# Side-chain substitutions in a minibinder against a methylthioribose-1-phosphate isomerase

The surface covered by this 92-residue minibinder consists of largely hydrophobic strands, bordered by loops that carry charged and polar side chains. It belongs to a sequence from Nonomuraea methylthioribose-1-phosphate isomerase/methylthioribulose-1-phosphate dehydratase, possibly a single domain of that enzyme. All structures here are predicted, and each effect on binding is judged by computation from the modelled interface, without measurement.

Target sequence: MDAVLIGADRIAANGDTANKIGSYALALGAERAGVPFVVVAPESTIDPGTPTGGHIEIEDRGAGEIVSIRGVRVAPEGTDAINPAFDVTPRDLITAIVTESRVIRP

Starting binder: SRRYRLRLRLVDPDTVVLLDEDGRELRRLDLAALADRPDSDAEDEVEAYVRIFAFFWHEAQRLGRVNSAVFEGGPFSARADGNTLHFTLTID

Predicted complex (target, then binder):
């Protein structure tokens, strides 16, 4: 059996996981393929003060960087940046979260 | 930054052996004993990831044996090969 393994930049209290952009697509692919999707991270990556993935502050690359990325324009000038560096995978797509202390089944 | 190349071999349901790149045994890890204690001794980032991958490899047995490609993310990459997990850590 295959498995997909990713790191994490932040994990909400409920298990929703912020990681490198593209991680959510991998989780959907893993679910479609019927393979485990496992997050590995230090305990310090889990933020008990952030209840869900909706509360995770996603780094925005800023309007200036978007101007330099031709072809990824969603609107003309003055548009807020929509090119996040990370995305959020909901806990229901995560088979397990493994830290140096425990295995969490979110 | 430093790069570490290590292996973890599951030798029975509760025991994982840490090996160096050449297959030399560095440590034996009793997963049941590790799970019973908070990890106040994992002050080294390398030691933290060794424990992470030991717990992962044990969980992989519960998930029905993992044999193939592992997605690279964070400060690591990992690949399963039979009962051995090969992993590389890049630590700043």
């Amino acid at each position: 059996m295959d498995a997909v393994l990713i790191g994490a930049d932040r994990i909400a209290a409920n298990g929703d996981t912020a990681n490198k952009i593209g991680s959510y697509a991998l989780a959907l692919g893993a679910e479609r393929a019927g393979v485990p999707f496992v997050v590995v991270a230090p305990e310090s990556t889990i933020d008990p003060g952030t209840p869900t993935g909706g509360h995770i502050e996603i780094e925005d690359r800023g309007a200036g960087e978007i101007v330099s990325i031709r072809g990824v324009r969603v609107a003309p000038e003055g548009t807020d940046a929509i090119n996040p560096a990370f995305d959020v995978t909901p806990r229901d797509l995560i088979t397990a979260i493994v830290t140096e202390s425990r295995v969490i089944r979110p | 930054s430093r790069r570490y190349r290590l292996r973890l071999r599951l030798v029975d349901p509760d025991t994982v052996v840490l090996l160096d790149e050449d297959g030399r045994e560095l440590r034996r890890l009793d997963l049941a004993a590790l799970a019973d204690r908070p990890d106040s001794d994992a002050e080294d980032e390398v030691e933290a990831y060794v424990r992470i991958f030991a717990f992962f490899w044990h969980e992989a047995q519960r998930l029905g044996r993992v044999n193939s490609a592992v997605f690279e993310g964070g400060p690591f990459s990992a690949r399963a090969d039979g009962n051995t997990l090969h992993f590389t850590l890049t630590i700043d």

The binder approaches through its second helix, the loop that follows, and its fourth strand. Each candidate is built from, and compared with, the best design so far, called the incumbent. Substitutions are always in the binder, and target residues are identified as such.

## 1. F56H/F76Y

F56, on the second helix, lies against target L5, V38 and V98, while F76, on the fourth strand, covers target L5, G7 and V40. Predicted affinity decreases sharply, and the candidate cannot be placed reliably. Both substitutions bring polar groups to a hydrophobic patch, a plausible cost, although their effects cannot be separated.

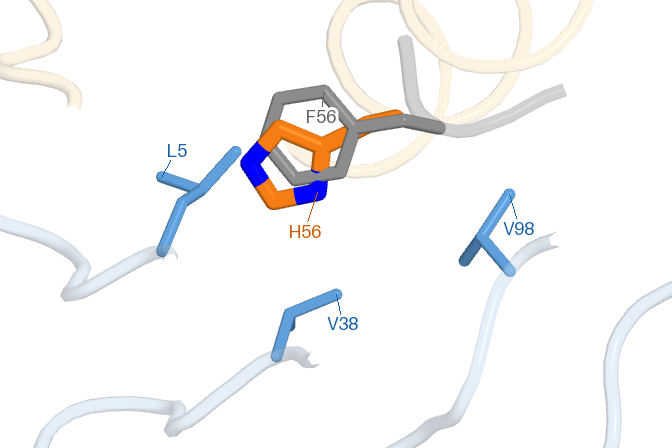
F56H is shown with target L5, V38 and V98, with the old side chain gray, the new one orange and the target's residues blue. Throughout, dashed lines are the polar contacts of just the one model drawn; the description keeps to bonds found in a majority of the models.

## 2. R62E/A69V

Helical R62 sits near the like charge of target R105, and loop residue A69 grazes target A3. Predicted affinity is essentially unchanged, so the incumbent stays. V69 reaches target L5, but E62 finds no lasting partner, suggesting that the original repulsion matters little.

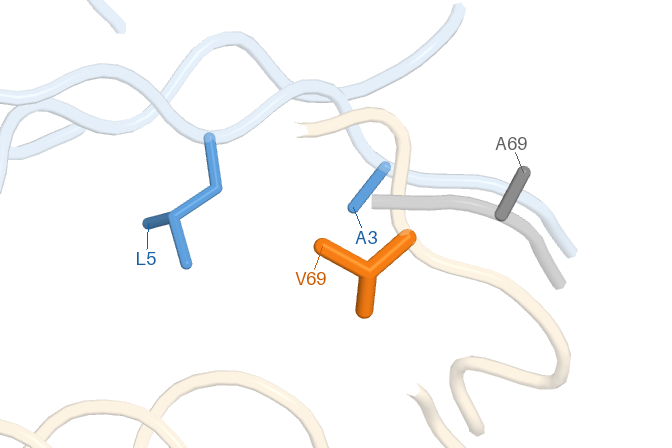
A69V is shown beside target A3 and L5.

## 3. R65W/S68N

In the loop, R65 brushes target M1 and S68 hydrogen-bonds to target D2. The pair is computed to be favorable and becomes the incumbent. W65 settles against target P36, V38 and T95, while N68 gives up the hydrogen bond and binder L63 leaves target P36. The broad indole probably buries enough nonpolar surface to compensate, though it is not tested alone.

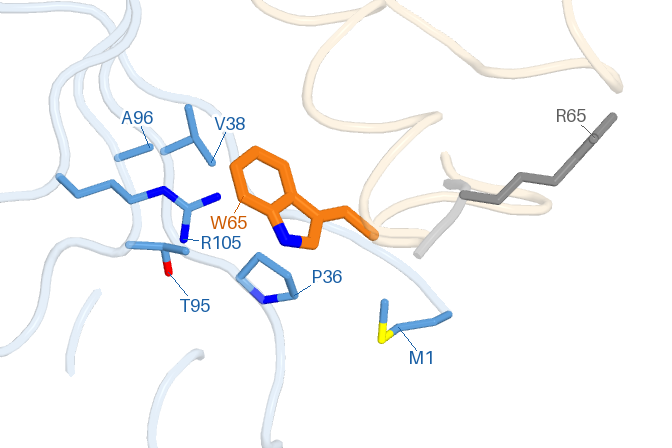
R65W is shown with target M1, P36, V38 and T95.

## 4. L34I/F71R

L34, on the first helix, skims target S101, and loop residue F71 rests on target L5. Predicted affinity increases, and both substitutions are carried forward. I34 only grazes target E100 and S101, as R71 does target L5, so these contacts do not explain the gain.

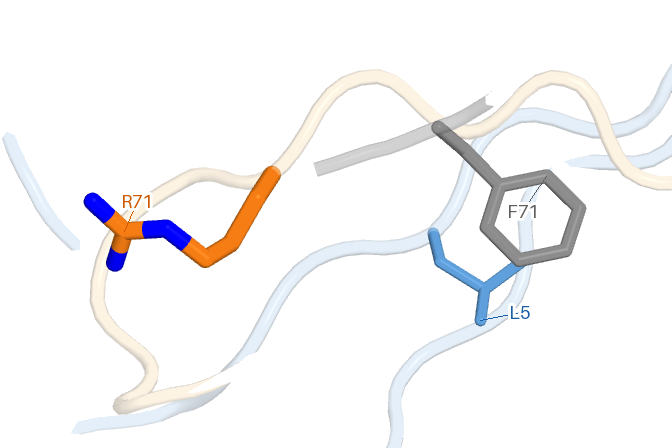
F71R is shown next to target L5.

## 5. R27A/F76Y

R27, on the third strand, has no persistent contact, whereas F76 covers target L5, I6, G7 and V40. The candidate is computed to be strongly unfavorable. Y76 keeps target V40 and hydrogen-bonds to the backbone of target I6, but loses the other packing, and binder F55 leaves target V103. Since A27 is also out of contact, the likelier cause is a hydroxyl that unseats the ring.

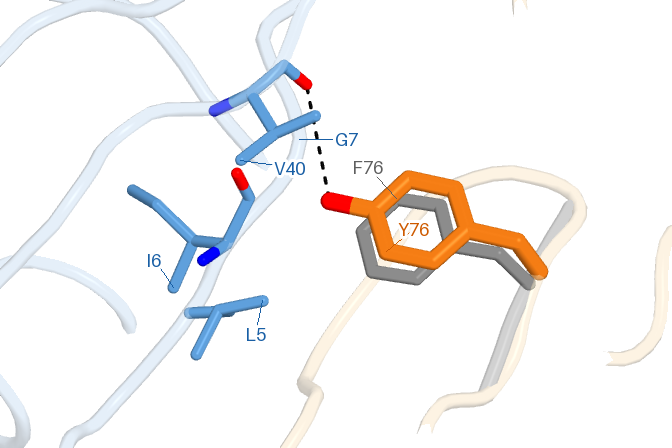
F76Y is shown among target L5, I6, G7 and V40.

## 6. R51Y/F55Y/F56W/F76Y

Along the helix, R51 meets target E100, F55 spans target E100 to V103, and F56 touches target L5 and V38; F76 covers its strand patch. Predicted affinity decreases steeply, with no dependable binding geometry. The enlarged rings may crowd the interface, although F76Y alone could be responsible.

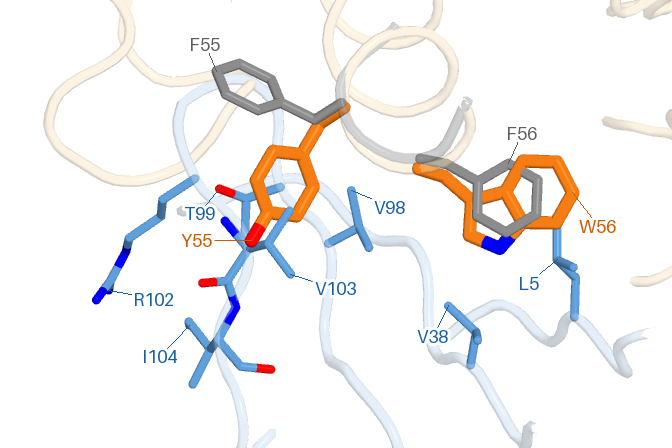
F55Y and F56W are overlaid on the incumbent's pose, near target L5, V38, V98 and V103.

## 7. F56H/E72R

F56 contacts target L5 and V38, while loop residue E72 touches target L26 and shares a backbone hydrogen bond with target G7. This combination is computed to be highly unfavorable, and its placement is uncertain. The recurrence of F56H suggests that a small polar ring suits the patch poorly, but the charge reversal may contribute.

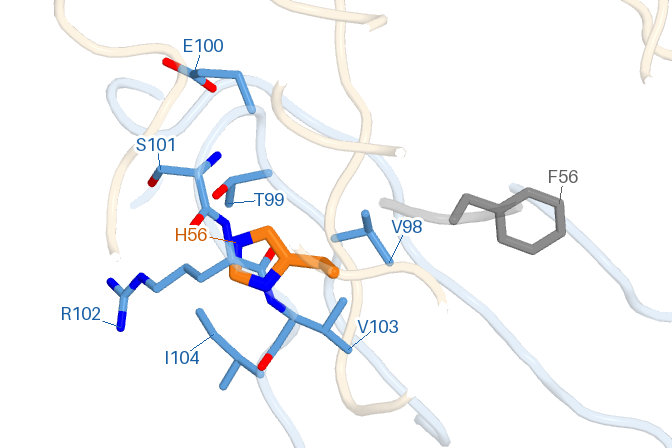
F56H is overlaid on the incumbent's pose, with target V98 to I104 drawn.

## 8. F53M/E59Y

Two helical residues change: F53, against target L5, and E59, against target V103. A large decrease in predicted affinity follows. Y59 adds target A96 and binder D36 gains a backbone hydrogen bond to target S101, but M53 scarcely reaches target L5 and binder F76 loses target I6 and G7. Looser packing over the strand may outweigh the additions.

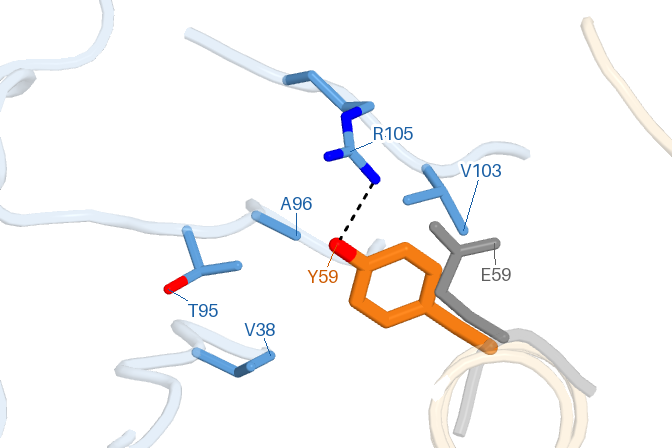
E59Y is shown with target A96, V103 and R105.

## 9. R37M/D39P/A48T/V66N

Loop residues R37 and D39 have no stable partners, helical A48 grazes target E100, and V66 forms a backbone hydrogen bond with target M1. The set is computed to be favorable and becomes the incumbent. P39 now lies against target E43 and E100, T48 meets target P42 and E100, and binder E72 gains a salt bridge to target K20. M37 remains out of contact and N66 loses the hydrogen bond. Replacing an acid with proline beside the target's glutamates plausibly helps, but no substitution is isolated.

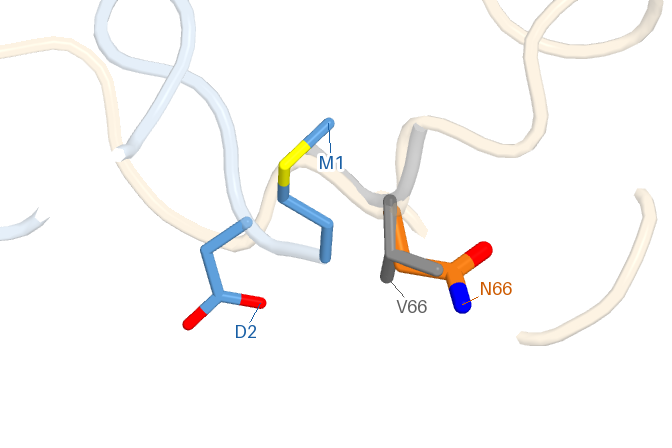
V66N is shown beside target M1 and D2.

## 10. Y49N/I52L

On the helix, Y49 covers target P42, and I52 nestles among target V40, A41, P42, T99 and E100. Predicted affinity decreases greatly. Neither new residue holds target P42, and binder P39 and F53 also lose their contacts. The proline seems to need nonpolar cover that asparagine and a differently branched leucine fail to supply.

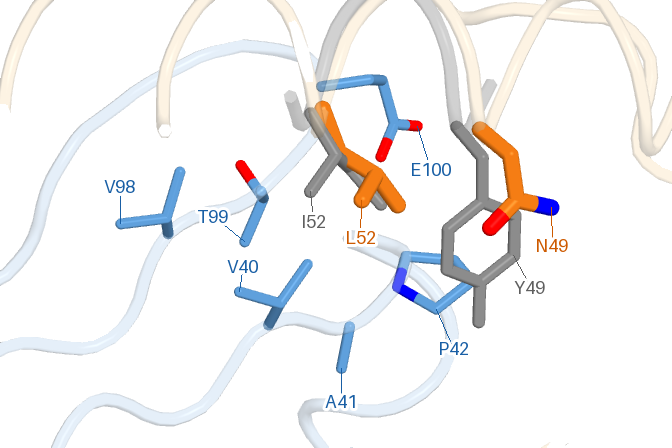
I52L and Y49N are shown with target V40, A41, P42, T99 and E100.

## 11. S40D/F55R/L63D/W65Q

Loop residue S40 and helical L63 skim target E100 and R105, respectively; F55 spans target E100 to V103, and W65 covers target P36, V38 and T95. The result is computed to be very unfavorable. R55 hydrogen-bonds to the target backbone from T99 to S101, but Q65 only brushes target P36, D40 has no partner and D63 remains marginal. The new bonds apparently cannot replace the lost aromatic packing.

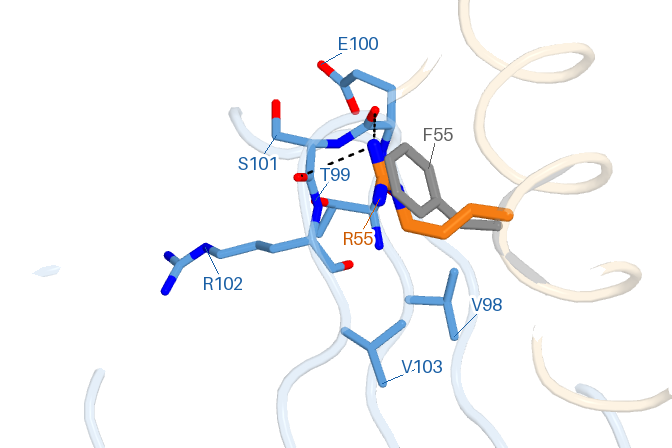
F55R is shown along target V98 to V103.

## 12. I52M/W65R/N67P/F76Y

I52 occupies its site by target P42, W65 covers target P36, V38 and T95, N67 grazes target A3, and F76 contacts target L5, G7 and V40. Predicted affinity decreases substantially. M52 and P67 retain the old partners, while R65 trades target V38 and T95 for the N-terminus and backbone hydrogen bonds. Y76 also bonds to the target backbone, so polar contacts again seem a poor exchange for hydrophobic ones.

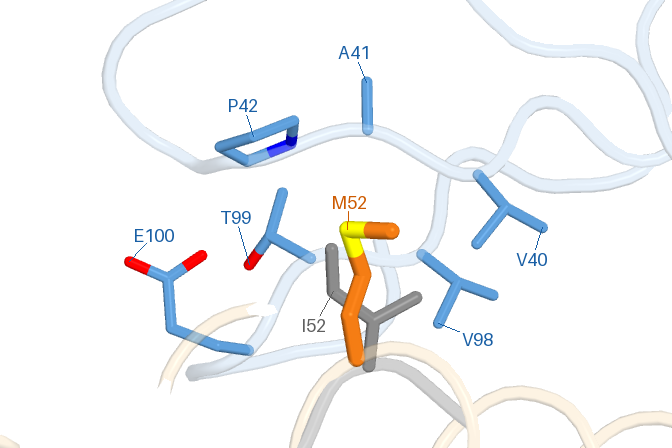
I52M is shown among target V40, A41, P42, T99 and E100.

## 13. A35G/N67D

A35, on the first helix, and N67, in the loop, lightly touch target S101 and A3, respectively. The pair is computed to be unfavorable. G35 loses contact, D67 sits by target M1 and D2, and binder P39 disengages. Glycine may loosen the helix, and the aspartate may be repelled by target D2.

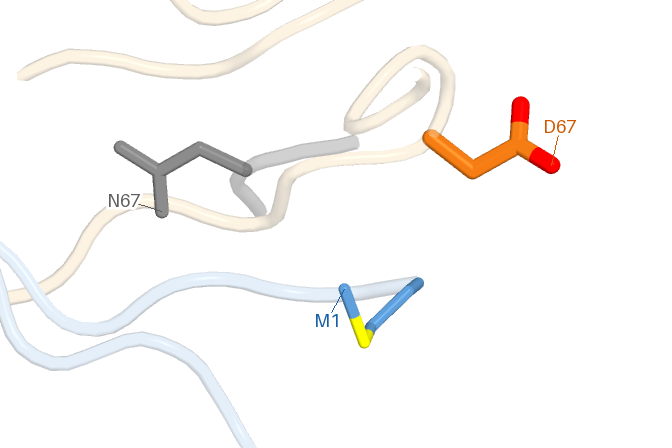
N67D is shown near target M1.

## 14. F55L/W65R/N67R/F76Y

F55 spans target E100 to V103, W65 and F76 cover the patches around target V38 and V40, and N67 skims target A3. There is a large decrease in predicted affinity. R67 reaches target D2, but L55 keeps only target S101 and R102, R65 leaves target V38 and T95, and Y76 leaves target L5. Reduced coverage at all these aromatic sites is the likely cost.

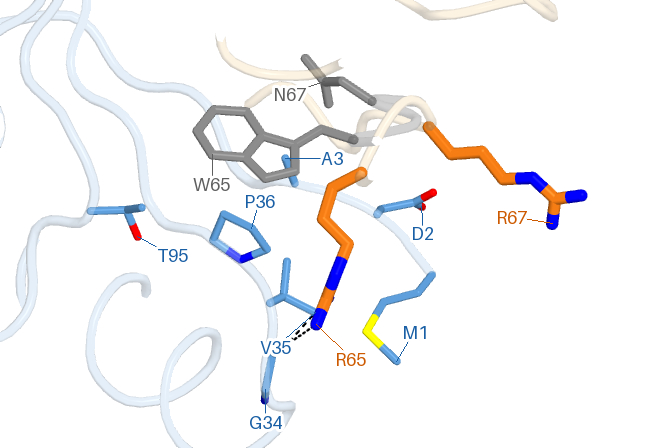
W65R and N67R are shown with target M1, D2, G34 and P36.

## 15. R51Y/R62H/E72Q/G73E

R51 touches target E100, and R62 neighbors target R105. E72 makes backbone hydrogen bonds to target G7 and N19 and a salt bridge to target K20, all of which G73 grazes. Predicted affinity decreases. Y51 retains its partner, H62 has none, and Q72 loses the polar network. E73 takes over target G7 and K20 without a salt bridge, probably an incomplete replacement.

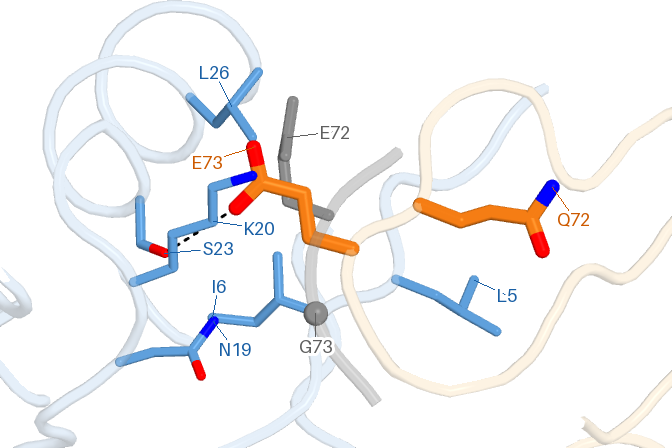
E72Q and G73E are shown with target L5, N19, K20 and L26.

## 16. W65H/R71F

W65 covers target P36, V38 and T95; in this incumbent, R71 touches target L26 and shares a backbone hydrogen bond with target L5. The candidate is computed to be markedly unfavorable. H65 abandons its patch for a backbone bond to target M1, and F71 keeps only packing with target L5. Both losses may matter, despite new hydrogen bonds elsewhere.

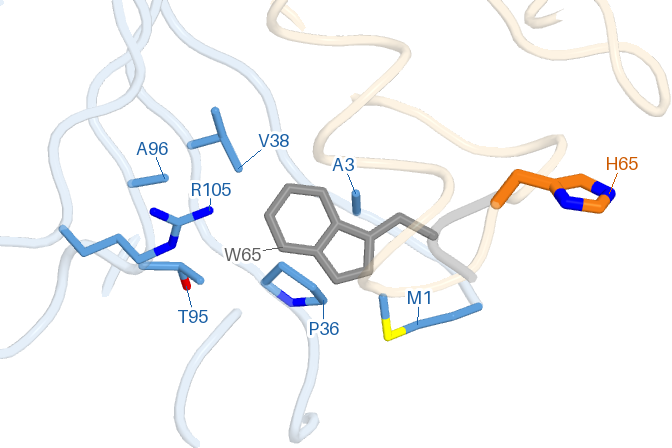
W65H is shown with target M1, P36, V38 and T95.

## 17. Y49R/F53Y/F55L/R71K

Y49, F53 and F55 contact target P42, L5 and E100 to V103, respectively, while R71 engages target L5 and L26. Predicted affinity decreases by a wide margin. R49 loses its partner, Y53 and K71 make only glancing contacts, and L55 again misses target E100 and V103. The cost is probably spread across the interface.

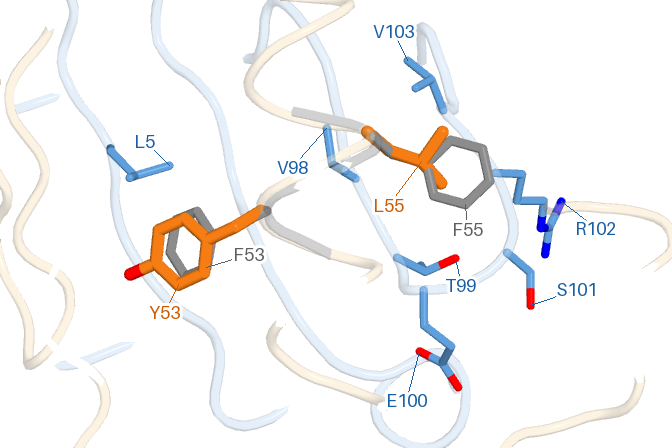
F55L and F53Y are shown with target L5 and V98 to V103.

## 18. F56Y/R71Q/E72D/G73A

F56 contacts target L5 and V38, R71 engages target L5 and L26, E72 bonds to target G7, N19 and K20, and G73 lies loosely alongside. The set is computed to be about neutral, and the incumbent is retained. Y56 and Q71 preserve the old contacts, D72 hydrogen-bonds to target N19 and touches target K20, and A73 has no partner. Keeping the ring, the backbone pairing and the acid may explain this tolerance.

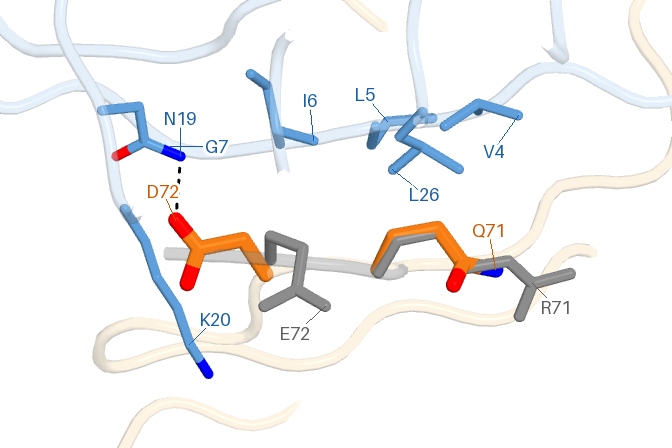
E72D and R71Q are shown with target V4, L5, N19, K20 and L26.

## The final design and what the target favors

The best design is candidate 9, carrying L34I/R37M/D39P/A48T/R65W/V66N/S68N/F71R. Its interface is confidently modelled, and its predicted affinity is far above that of the starting binder.

Final binder: SRRYRLRLRLVDPDTVVLLDEDGRELRRLDLAAIADMPPSDAEDEVETYVRIFAFFWHEAQRLGWNNNAVREGGPFSARADGNTLHFTLTID

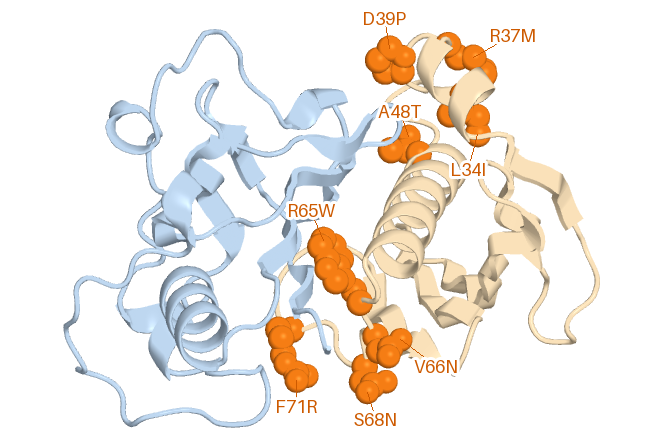
The final complex is shown with the target pale blue, the binder pale orange and the side chains that differ from the start as orange spheres.

The predictions favor broad nonpolar coverage of the target's strands. Binder F53, F56 and F76 surround target L5, Y49 and I52 cover target P42, F55 lies along target E100 to V103, and W65 caps target P36, V38 and T95. Tyrosine appears acceptable at binder position 56, whereas every candidate carrying it at 76 is computed to be strongly unfavorable.

At the margins, the predictions favor uncharged P39 and T48 near target E100, arginine or glutamine at binder position 71 with its backbone paired to target L5, and an acid at 72 near target K20. Binder E59 supplies a salt bridge to target R105, while the charge at 62 seems unimportant. Because the substitutions come in groups, these preferences remain inferences. The predictions argue most consistently against F76Y, F56H, and giving up the rings at binder positions 49, 55 and 65, even in return for new hydrogen bonds.